Our target is an RNA polymerase sigma-70 region 4 domain-containing protein from Bacillota, or possibly one domain of it: MDTKRAIQILSALADGVDPYTGEVLPSDGPFQEAETVRALFLAIKGLENPDIKEKKLKDKPNNAGKPWSKEEDDDLARGFDAGVTVRELSEKHGRTRGAIQTRLIRIGKIKV

Our starting binder is a nanobody of 112 residues: EVQLVESGGGLVQAGGSLRLSCVASGITGDLLAMAWYRQPPGNERDWVATIVGGLKLYADSVKGRFTVSRDNAKNTLYLQMNSLEPEDTATYYCWDFERPIWGQGTLVTVSS

Predicted starting complex, target first:
Amino acid sequence: MDTKRAIQILSALADGVDPYTGEVLPSDGPFQEAETVRALFLAIKGLENPDIKEKKLKDKPNNAGKPWSKEEDDDLARGFDAGVTVRELSEKHGRTRGAIQTRLIRIGKIKV
Amino acid sequence: EVQLVESGGGLVQAGGSLRLSCVASGITGDLLAMAWYRQPPGNERDWVATIVGGLKLYADSVKGRFTVSRDNAKNTLYLQMNSLEPEDTATYYCWDFERPIWGQGTLVTVSS
């Protein structure tokens, strides 16, 4: 597998989900231990940023400052309505948390 | 002070096997989240394998030929390399995701 797929597998396990079946992992399994969950997050962070090159690529989200399309607005709205957090939406859309919050206000999902 | 010392590299014919060791010194606790990387001559460092708890993940280029393991009692990470190919020629590095330091590496040369 490439590192992108490795990160996906580790991330699913950190969320308590089987990366191959999508099922919730047993509550008494080895991946529910606090030390193991911490180890999973450390590995994810390290694979995303193994050297300065990877860290440099993550300094700005990919879509920061780009205009919002109708399709992206609809995707944002669906994610918010489904209970996806602003942090998770920031990652999914490649935009800062501030950009996500501001856009949710503008499309009428959050009142000011 | 934490140090990682790789060993076990050498010159080997294609189809041969080697076992690399990485001894971690100056640490407390277990080696929960570790990896192997390799740097082919004149190229960037490439991910080879990751171990987190009992989970083992491999790059496509080594899957089925390489096995990562660890012995926490000895603070040692291992890489068993079988069916070696000339393309496996590289300096091999171990990596601790919790304590992100590089060792000096161990050179593996695979001749045809």

The site is mostly helical. It takes in the target's N-terminal stretch from Met1 to Leu13, a patch around Pro30, Phe31 and Glu33, and the residues running from Glu35 to Ile52. Much of it is hydrophobic, with some acidic side chains.

Nothing here has been assayed: every structure and every effect on binding is a model's prediction. Residues are numbered sequentially along each chain, without an antibody numbering scheme. Each trial makes substitutions in the template, meaning the best binder so far, and is compared with it.

## Trial 1: CDR1 and CDR3

We begin with p.Ala33Asn/p.Phe97Trp, which is predicted to bind worse. CDR1 gains a polar amide and CDR3 a larger ring. Neither the starting design nor this variant can be placed reliably on the target, so we have no contacts to explain the result.

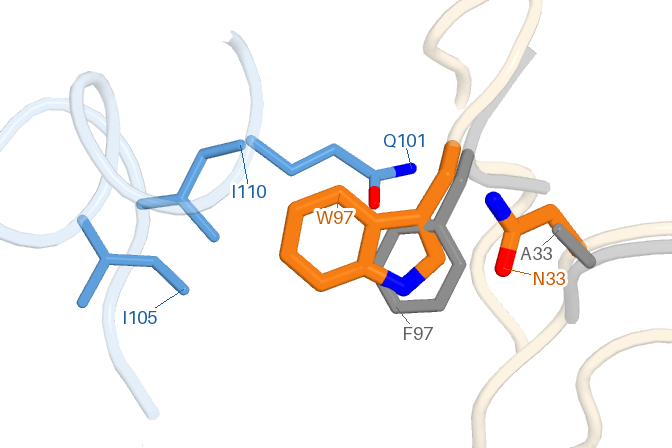
Here p.Ala33Asn/p.Phe97Trp appears with the old binder laid onto the new pose, old side chains in gray, new ones in orange, and target Gln101, Ile105 and Ile110 in blue. Throughout, dashed lines are the polar contacts of just the one model drawn; the text goes by what most predictions agree on, which may be fewer bonds.

## Trial 2: CDR1 and CDR3

At the same positions, p.Ala33Leu/p.Phe97Pro sends computed binding down. Leucine adds bulk, while proline removes an aromatic ring and constrains the backbone. The pose remains uncertain, so we cannot tell which matters.

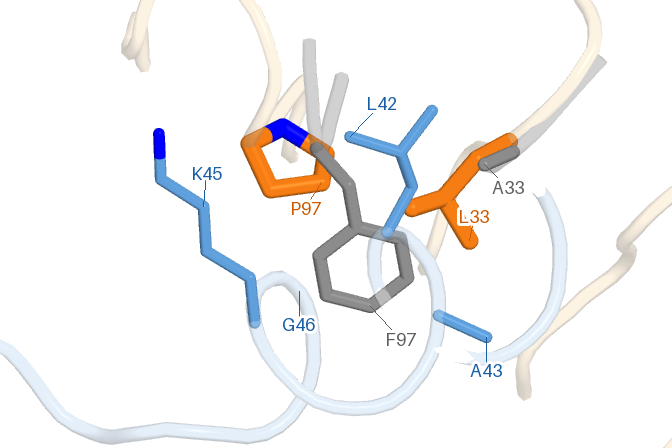
The old binder is laid onto the new pose for p.Ala33Leu/p.Phe97Pro, with target Leu42, Ala43, Lys45 and Gly46.

## Trial 3: CDR2 and CDR3

With p.Leu57Ile/p.Phe97Leu we get a poorer predicted binder. Both positions stay hydrophobic but change shape, and again there is no dependable pose to interpret.

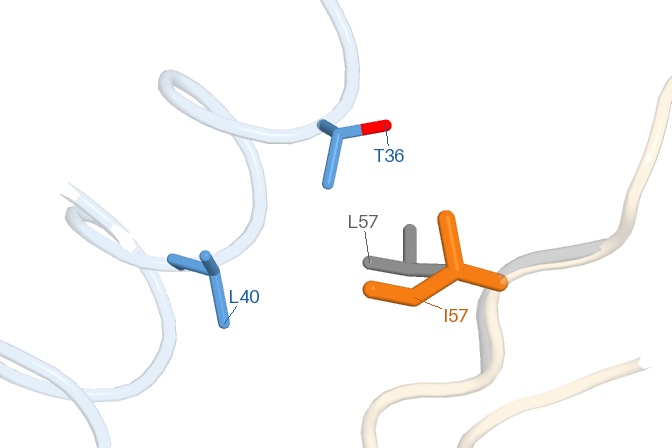
Target Thr36 and Leu40 accompany p.Leu57Ile, with the old binder laid onto the new pose.

## Trial 4: CDR1 and CDR2

For p.Leu32Ile/p.Lys56Thr, the modelled interaction gets weaker. Both new side chains branch close to the backbone, and a positive charge goes. With the placement still unresolved, the cause is unclear, and the starting design remains the template.

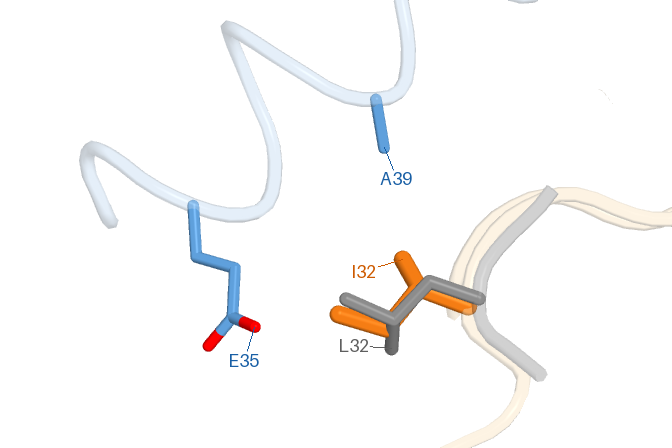
This view shows p.Leu32Ile with target Glu35 and Ala39.

## Trial 5: CDR2 and CDR3

Next comes p.Gly54Thr/p.Trp95Phe, and the modelled interface improves. The nanobody now settles into a credible pose. Yet its Thr54 only grazes target Phe31, and its Phe95 makes no consistent contact with the target.

Direct contacts therefore explain little. Replacing glycine may stiffen CDR2, or the smaller ring may let CDR3 sit differently, but we cannot separate the two. Both substitutions enter the template.

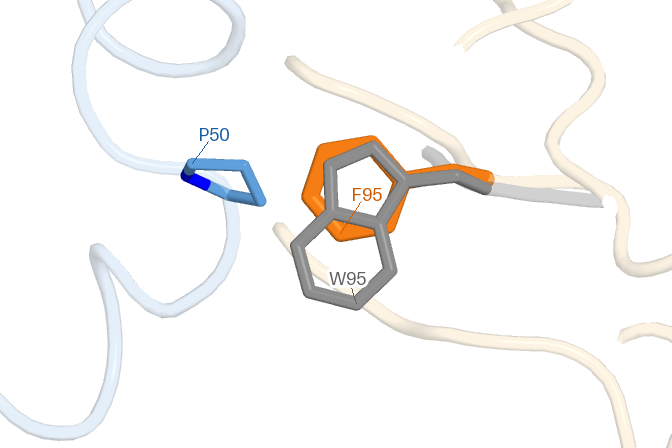
The p.Trp95Phe substitution is drawn with target Pro50.

## Trial 6: CDR1 and CDR3

On this template, p.Leu32Ile/p.Glu98Gln is predicted to bind much worse. Binder Leu32 had rested against target Glu35 and Ala39, and binder Glu98 against target Leu42. After a shift in branching and the loss of a charge, the pose is no longer reliable. The old contacts offer no clear reason for so large an effect.

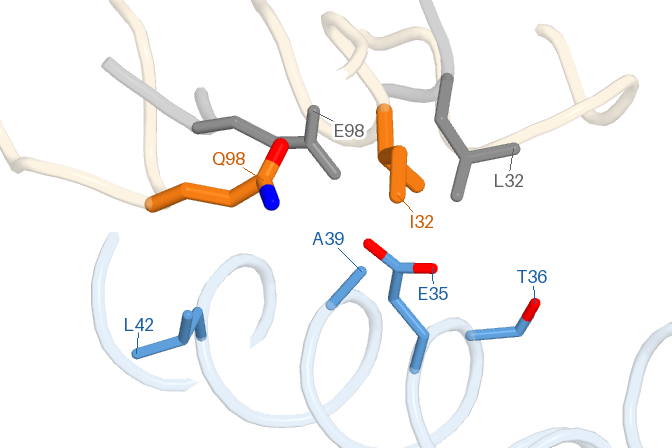
Target Glu35, Thr36, Ala39 and Leu42 are shown with p.Leu32Ile/p.Glu98Gln.

## Trial 7: CDR2 and CDR3

With p.Leu55Phe/p.Glu98Arg, computed binding goes down sharply. In the template, binder Leu55 nestles against target Leu13 and Phe31, while binder Glu98 meets target Leu42. The variant has no settled placement. A rigid ring may be too big for position 55, although the charge reversal at 98 could also be responsible.

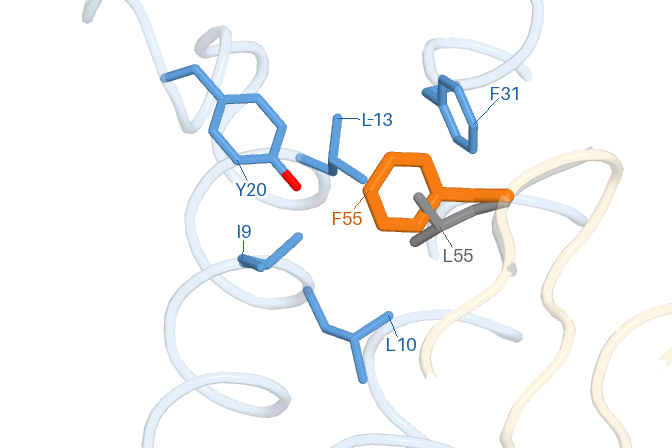
The variant is laid onto the earlier pose to show p.Leu55Phe with target Ile9, Leu10, Leu13, Tyr20 and Phe31.

## Trial 8: CDR2 and CDR3

The pair p.Ala59Lys/p.Pro100Gly gives a weaker modelled interaction. Binder Ala59 only brushed target Met1, and binder Pro100 had no regular partner, yet the pose becomes uncertain. Lysine might crowd the target's N-terminus, or glycine might loosen CDR3. We keep the template from trial 5.

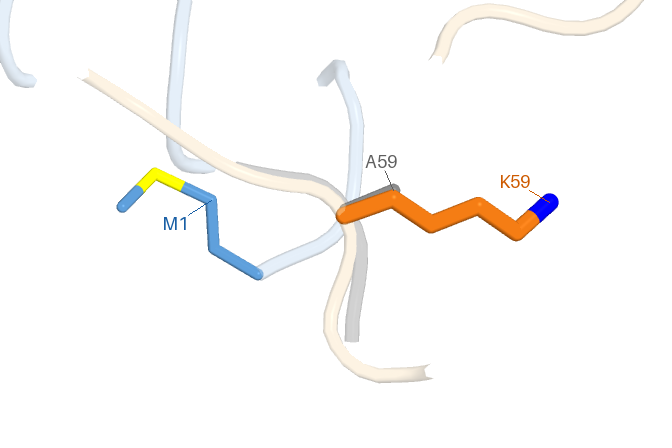
We see p.Ala59Lys and target Met1, with the variant laid onto the earlier pose.

## Trial 9: CDR2

Now p.Gly53Lys/p.Leu55Val produces a better predicted binder. Binder Gly53 had no lasting contact. Lysine there lies along target Pro30 and Thr36 and forms a salt bridge with target Glu33, using both its hydrocarbon stem and its charged tip.

Binder Val55 keeps leucine's contacts with target Leu13 and Phe31, and binder Val52 now reaches target Leu10. The lysine is a plausible source of the gain, though it is not tested alone. We carry both substitutions forward.

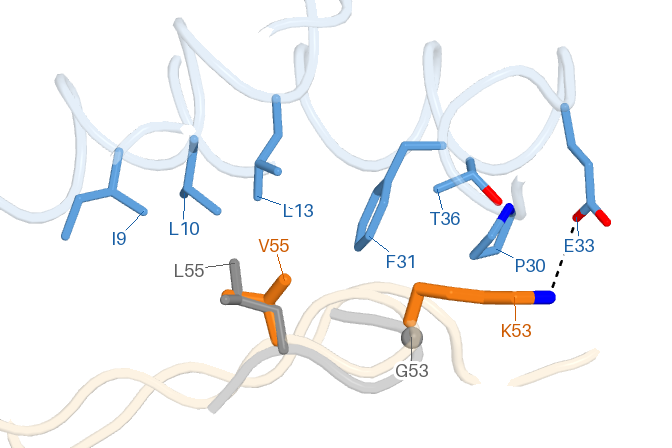
Around p.Gly53Lys/p.Leu55Val are target Ile9, Leu10, Leu13, Pro30, Phe31, Glu33 and Thr36.

## Trial 10: CDR3

After p.Phe97Tyr/p.Glu98Tyr, the modelled interface deteriorates. Binder Phe97 covered target Leu42, Ala43, Gly46 and Leu47; tyrosine keeps the others but loses Leu47. Binder Tyr98 retains target Leu42 and adds packing and a hydrogen bond with target Arg38.

So a new hydrogen bond does not guarantee a better prediction. Perhaps the hydroxyl at 97 suits this nonpolar patch poorly, or losing the negative charge at 98 carries a cost in this combination.

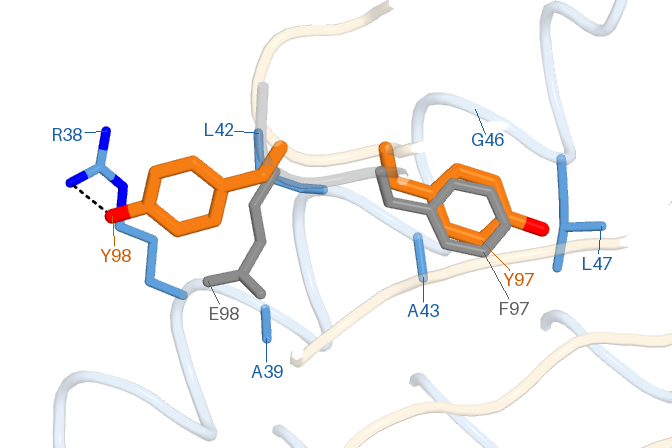
The close-up of p.Phe97Tyr/p.Glu98Tyr includes target Arg38, Ala39, Leu42, Ala43, Gly46 and Leu47.

## Trial 11: CDR2 and CDR3

The variant p.Val55Asp/p.Phe97Val is a far poorer predicted binder, and its pose cannot be trusted. Aspartate puts a charge where binder Val55 met target Leu13 and Phe31. Valine at 97 is probably too short to span the target surface from Leu42 to Leu47 as phenylalanine did. Either could undermine the hydrophobic packing.

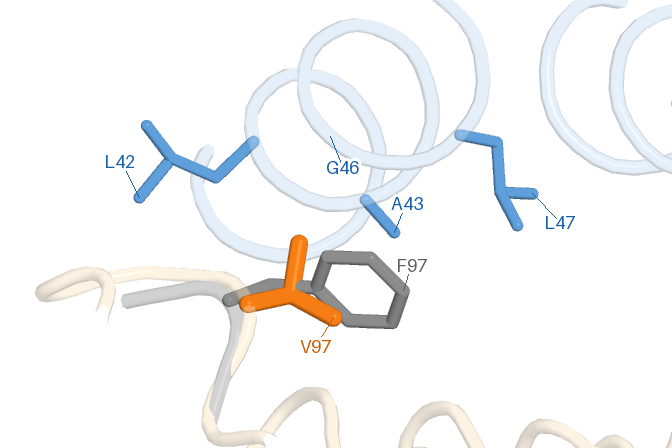
With the variant laid onto the earlier pose, p.Phe97Val is shown with target Leu42, Ala43, Gly46 and Leu47.

## Trial 12: CDR1 and CDR2

For p.Ala33Thr/p.Val52Ile, the modelled interaction gets much weaker. Binder Ala33 sat against target Ala39, and binder Val52 against target Leu10, Ala39 and Leu40. Both side chains grow a little, and the defined pose is lost. Since they share Ala39 as a partner, this spot may have little spare room.

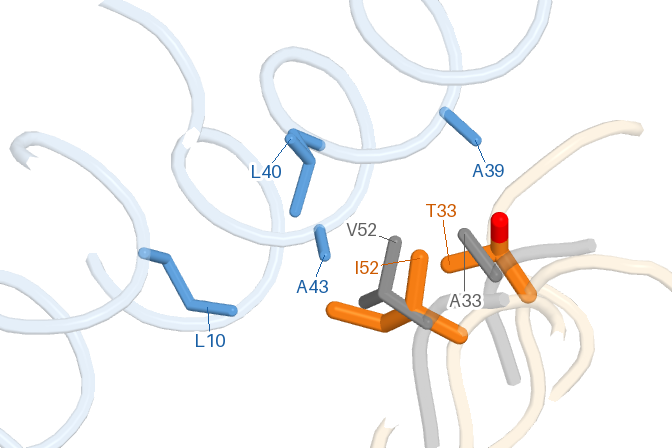
Target Leu10, Ala39, Leu40 and Ala43 are drawn with p.Ala33Thr/p.Val52Ile.

## Trial 13: CDR2

With p.Lys53Asp/p.Thr54Asp, computed binding falls a long way. Here a pose survives, so we can see what changes. Binder Asp53 only skims target Pro30 and Thr36, and the salt bridge to target Glu33 is gone. Binder Asp54 loses threonine's light touch on target Phe31, and binder Val52 leaves target Leu10.

Short acidic side chains near a glutamate probably replace attraction with repulsion, which fits our reading of trial 9.

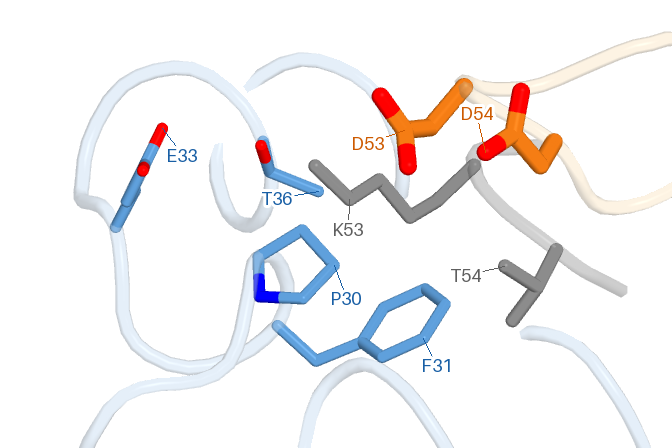
This view pairs p.Lys53Asp/p.Thr54Asp with target Pro30, Phe31, Glu33 and Thr36.

## Trial 14: CDR2

Under p.Thr54Arg/p.Leu57Phe, the modelled interface deteriorates badly, leaving no reliable placement. Binder Thr54 was peripheral, but binder Leu57 fitted among target Met1, Ala6, Ile9 and Leu10. A flat ring may not fit there, though we cannot exclude an effect of the long, charged arginine.

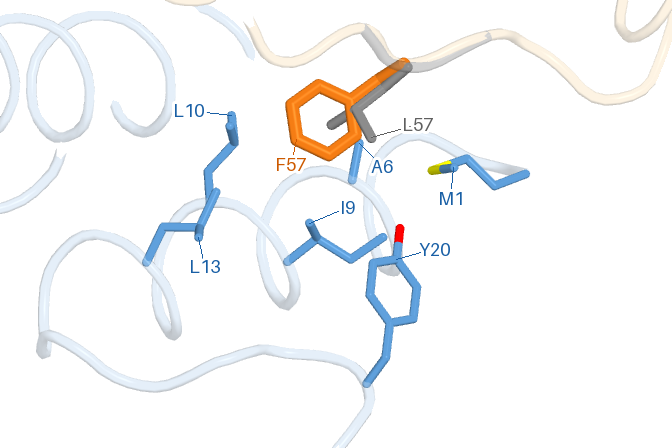
The variant is laid onto the earlier pose for p.Leu57Phe, with target Met1, Ala6, Ile9, Leu10, Leu13 and Tyr20.

## Trial 15: CDR1 and CDR3

We return to p.Leu32Ile/p.Glu98Gln, and this time the variant is predicted to bind better. Binder Ile32 keeps target Glu35 and Ala39, while the neutral Gln98 adds target Ala39 to its Leu42 contact. Elsewhere, binder Lys53 gains target Phe31 and binder Val52 loses target Ala39.

This is the pair from trial 6, and the two templates differ only by p.Gly53Lys/p.Leu55Val. Perhaps a more firmly anchored CDR2 lets the other loops adjust without unseating the binder. An outcome can depend on its background. Both substitutions join the template.

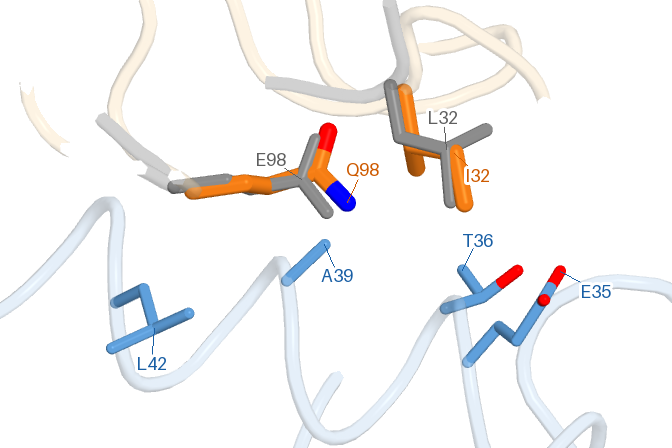
Here p.Leu32Ile/p.Glu98Gln is seen with target Glu35, Thr36, Ala39 and Leu42.

## Trial 16: CDR1 and CDR2

Introducing p.Ile32His/p.Leu57Tyr makes the modelled interaction far weaker, and the pose becomes doubtful. Polar rings replace aliphatic side chains at binder position 32, against target Glu35 and Ala39, and at 57, against target Met1, Ala6, Ile9 and Leu10. Together with trial 14, this suggests that 57 accommodates rings poorly, although each came with another substitution.

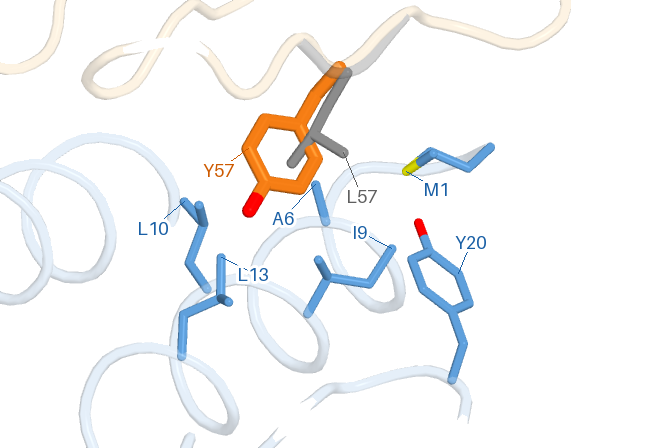
Target Met1, Ala6, Ile9, Leu10, Leu13 and Tyr20 appear with p.Leu57Tyr, the variant being laid onto the earlier pose.

## Trial 17: CDR2

With p.Thr50Val/p.Val55Leu, computed binding goes up. Binder Thr50 made only glancing contact with target Leu47; valine, with a methyl in place of the hydroxyl, sits snugly against it. Restoring leucine at 55 keeps target Leu13 and Phe31 and adds Ile9. Both changes plausibly improve the hydrophobic fit.

Elsewhere, binder Ile32 gains target Thr36, and binder Trp47 forms a hydrogen bond to target Thr3. Binder Val52 loses target Leu10, and binder Asp60 loses its backbone-to-backbone hydrogen bond with target Met1. We keep both substitutions.

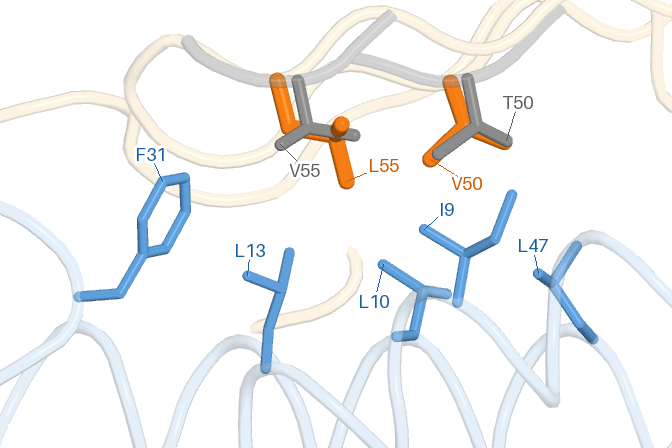
The p.Thr50Val/p.Val55Leu pair is shown with target Ile9, Leu10, Leu13, Phe31 and Leu47.

## The resulting design

The best design overall comes from trial 17: EVQLVESGGGLVQAGGSLRLSCVASGITGDLIAMAWYRQPPGNERDWVAVIVKTLKLYADSVKGRFTVSRDNAKNTLYLQMNSLEPEDTATYYCFDFQRPIWGQGTLVTVSS

Relative to the start it carries p.Leu32Ile/p.Thr50Val/p.Gly53Lys/p.Gly54Thr/p.Trp95Phe/p.Glu98Gln, with position 55 back at leucine. It is predicted to bind far better than the starting nanobody, and its interface is modelled with confidence.

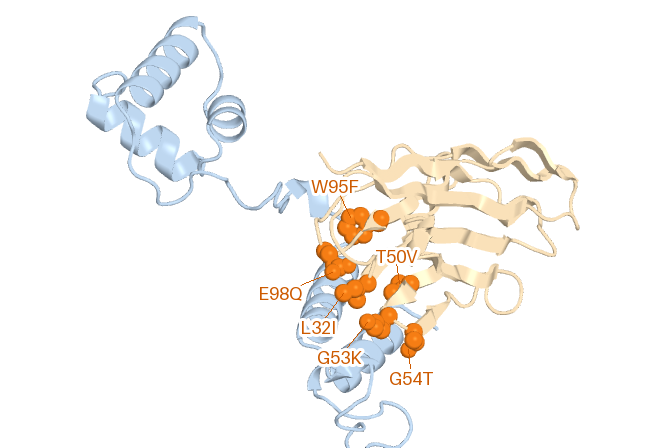
The whole final complex shows the target in pale blue, the binder in pale orange, and side chains that differ from the start as orange spheres.

## What this target wants

The predictions favor closely fitted hydrophobic side chains, with a positive charge beside the target's Glu33. In CDR2, that means Leu57 against the target's N-terminal helix, Leu55 against target Ile9, Leu13 and Phe31, and compact valines at 50 and 52 against target Leu47 and Leu40. Binder Lys53 supplies the salt bridge.

Along the target's Glu35 to Leu47 stretch, they favor an aliphatic residue at binder position 32, a small alanine at 33, phenylalanine at 97 and, in the later background, neutral glutamine at 98. Binder Phe95 and framework Trp102 meet target Ile52. Framework Trp47 contacts target Met1, Thr3, Ala6 and Leu47, while binder Tyr58 and Asp60 hydrogen-bond to the backbone of target Met1.

The predictions disfavor acidic residues at binder positions 53 to 55, rings at 55 or 57, extra bulk at 33 or 52, and every replacement tried for Phe97. Because the substitutions all come in pairs, these preferences remain inferences for any single position.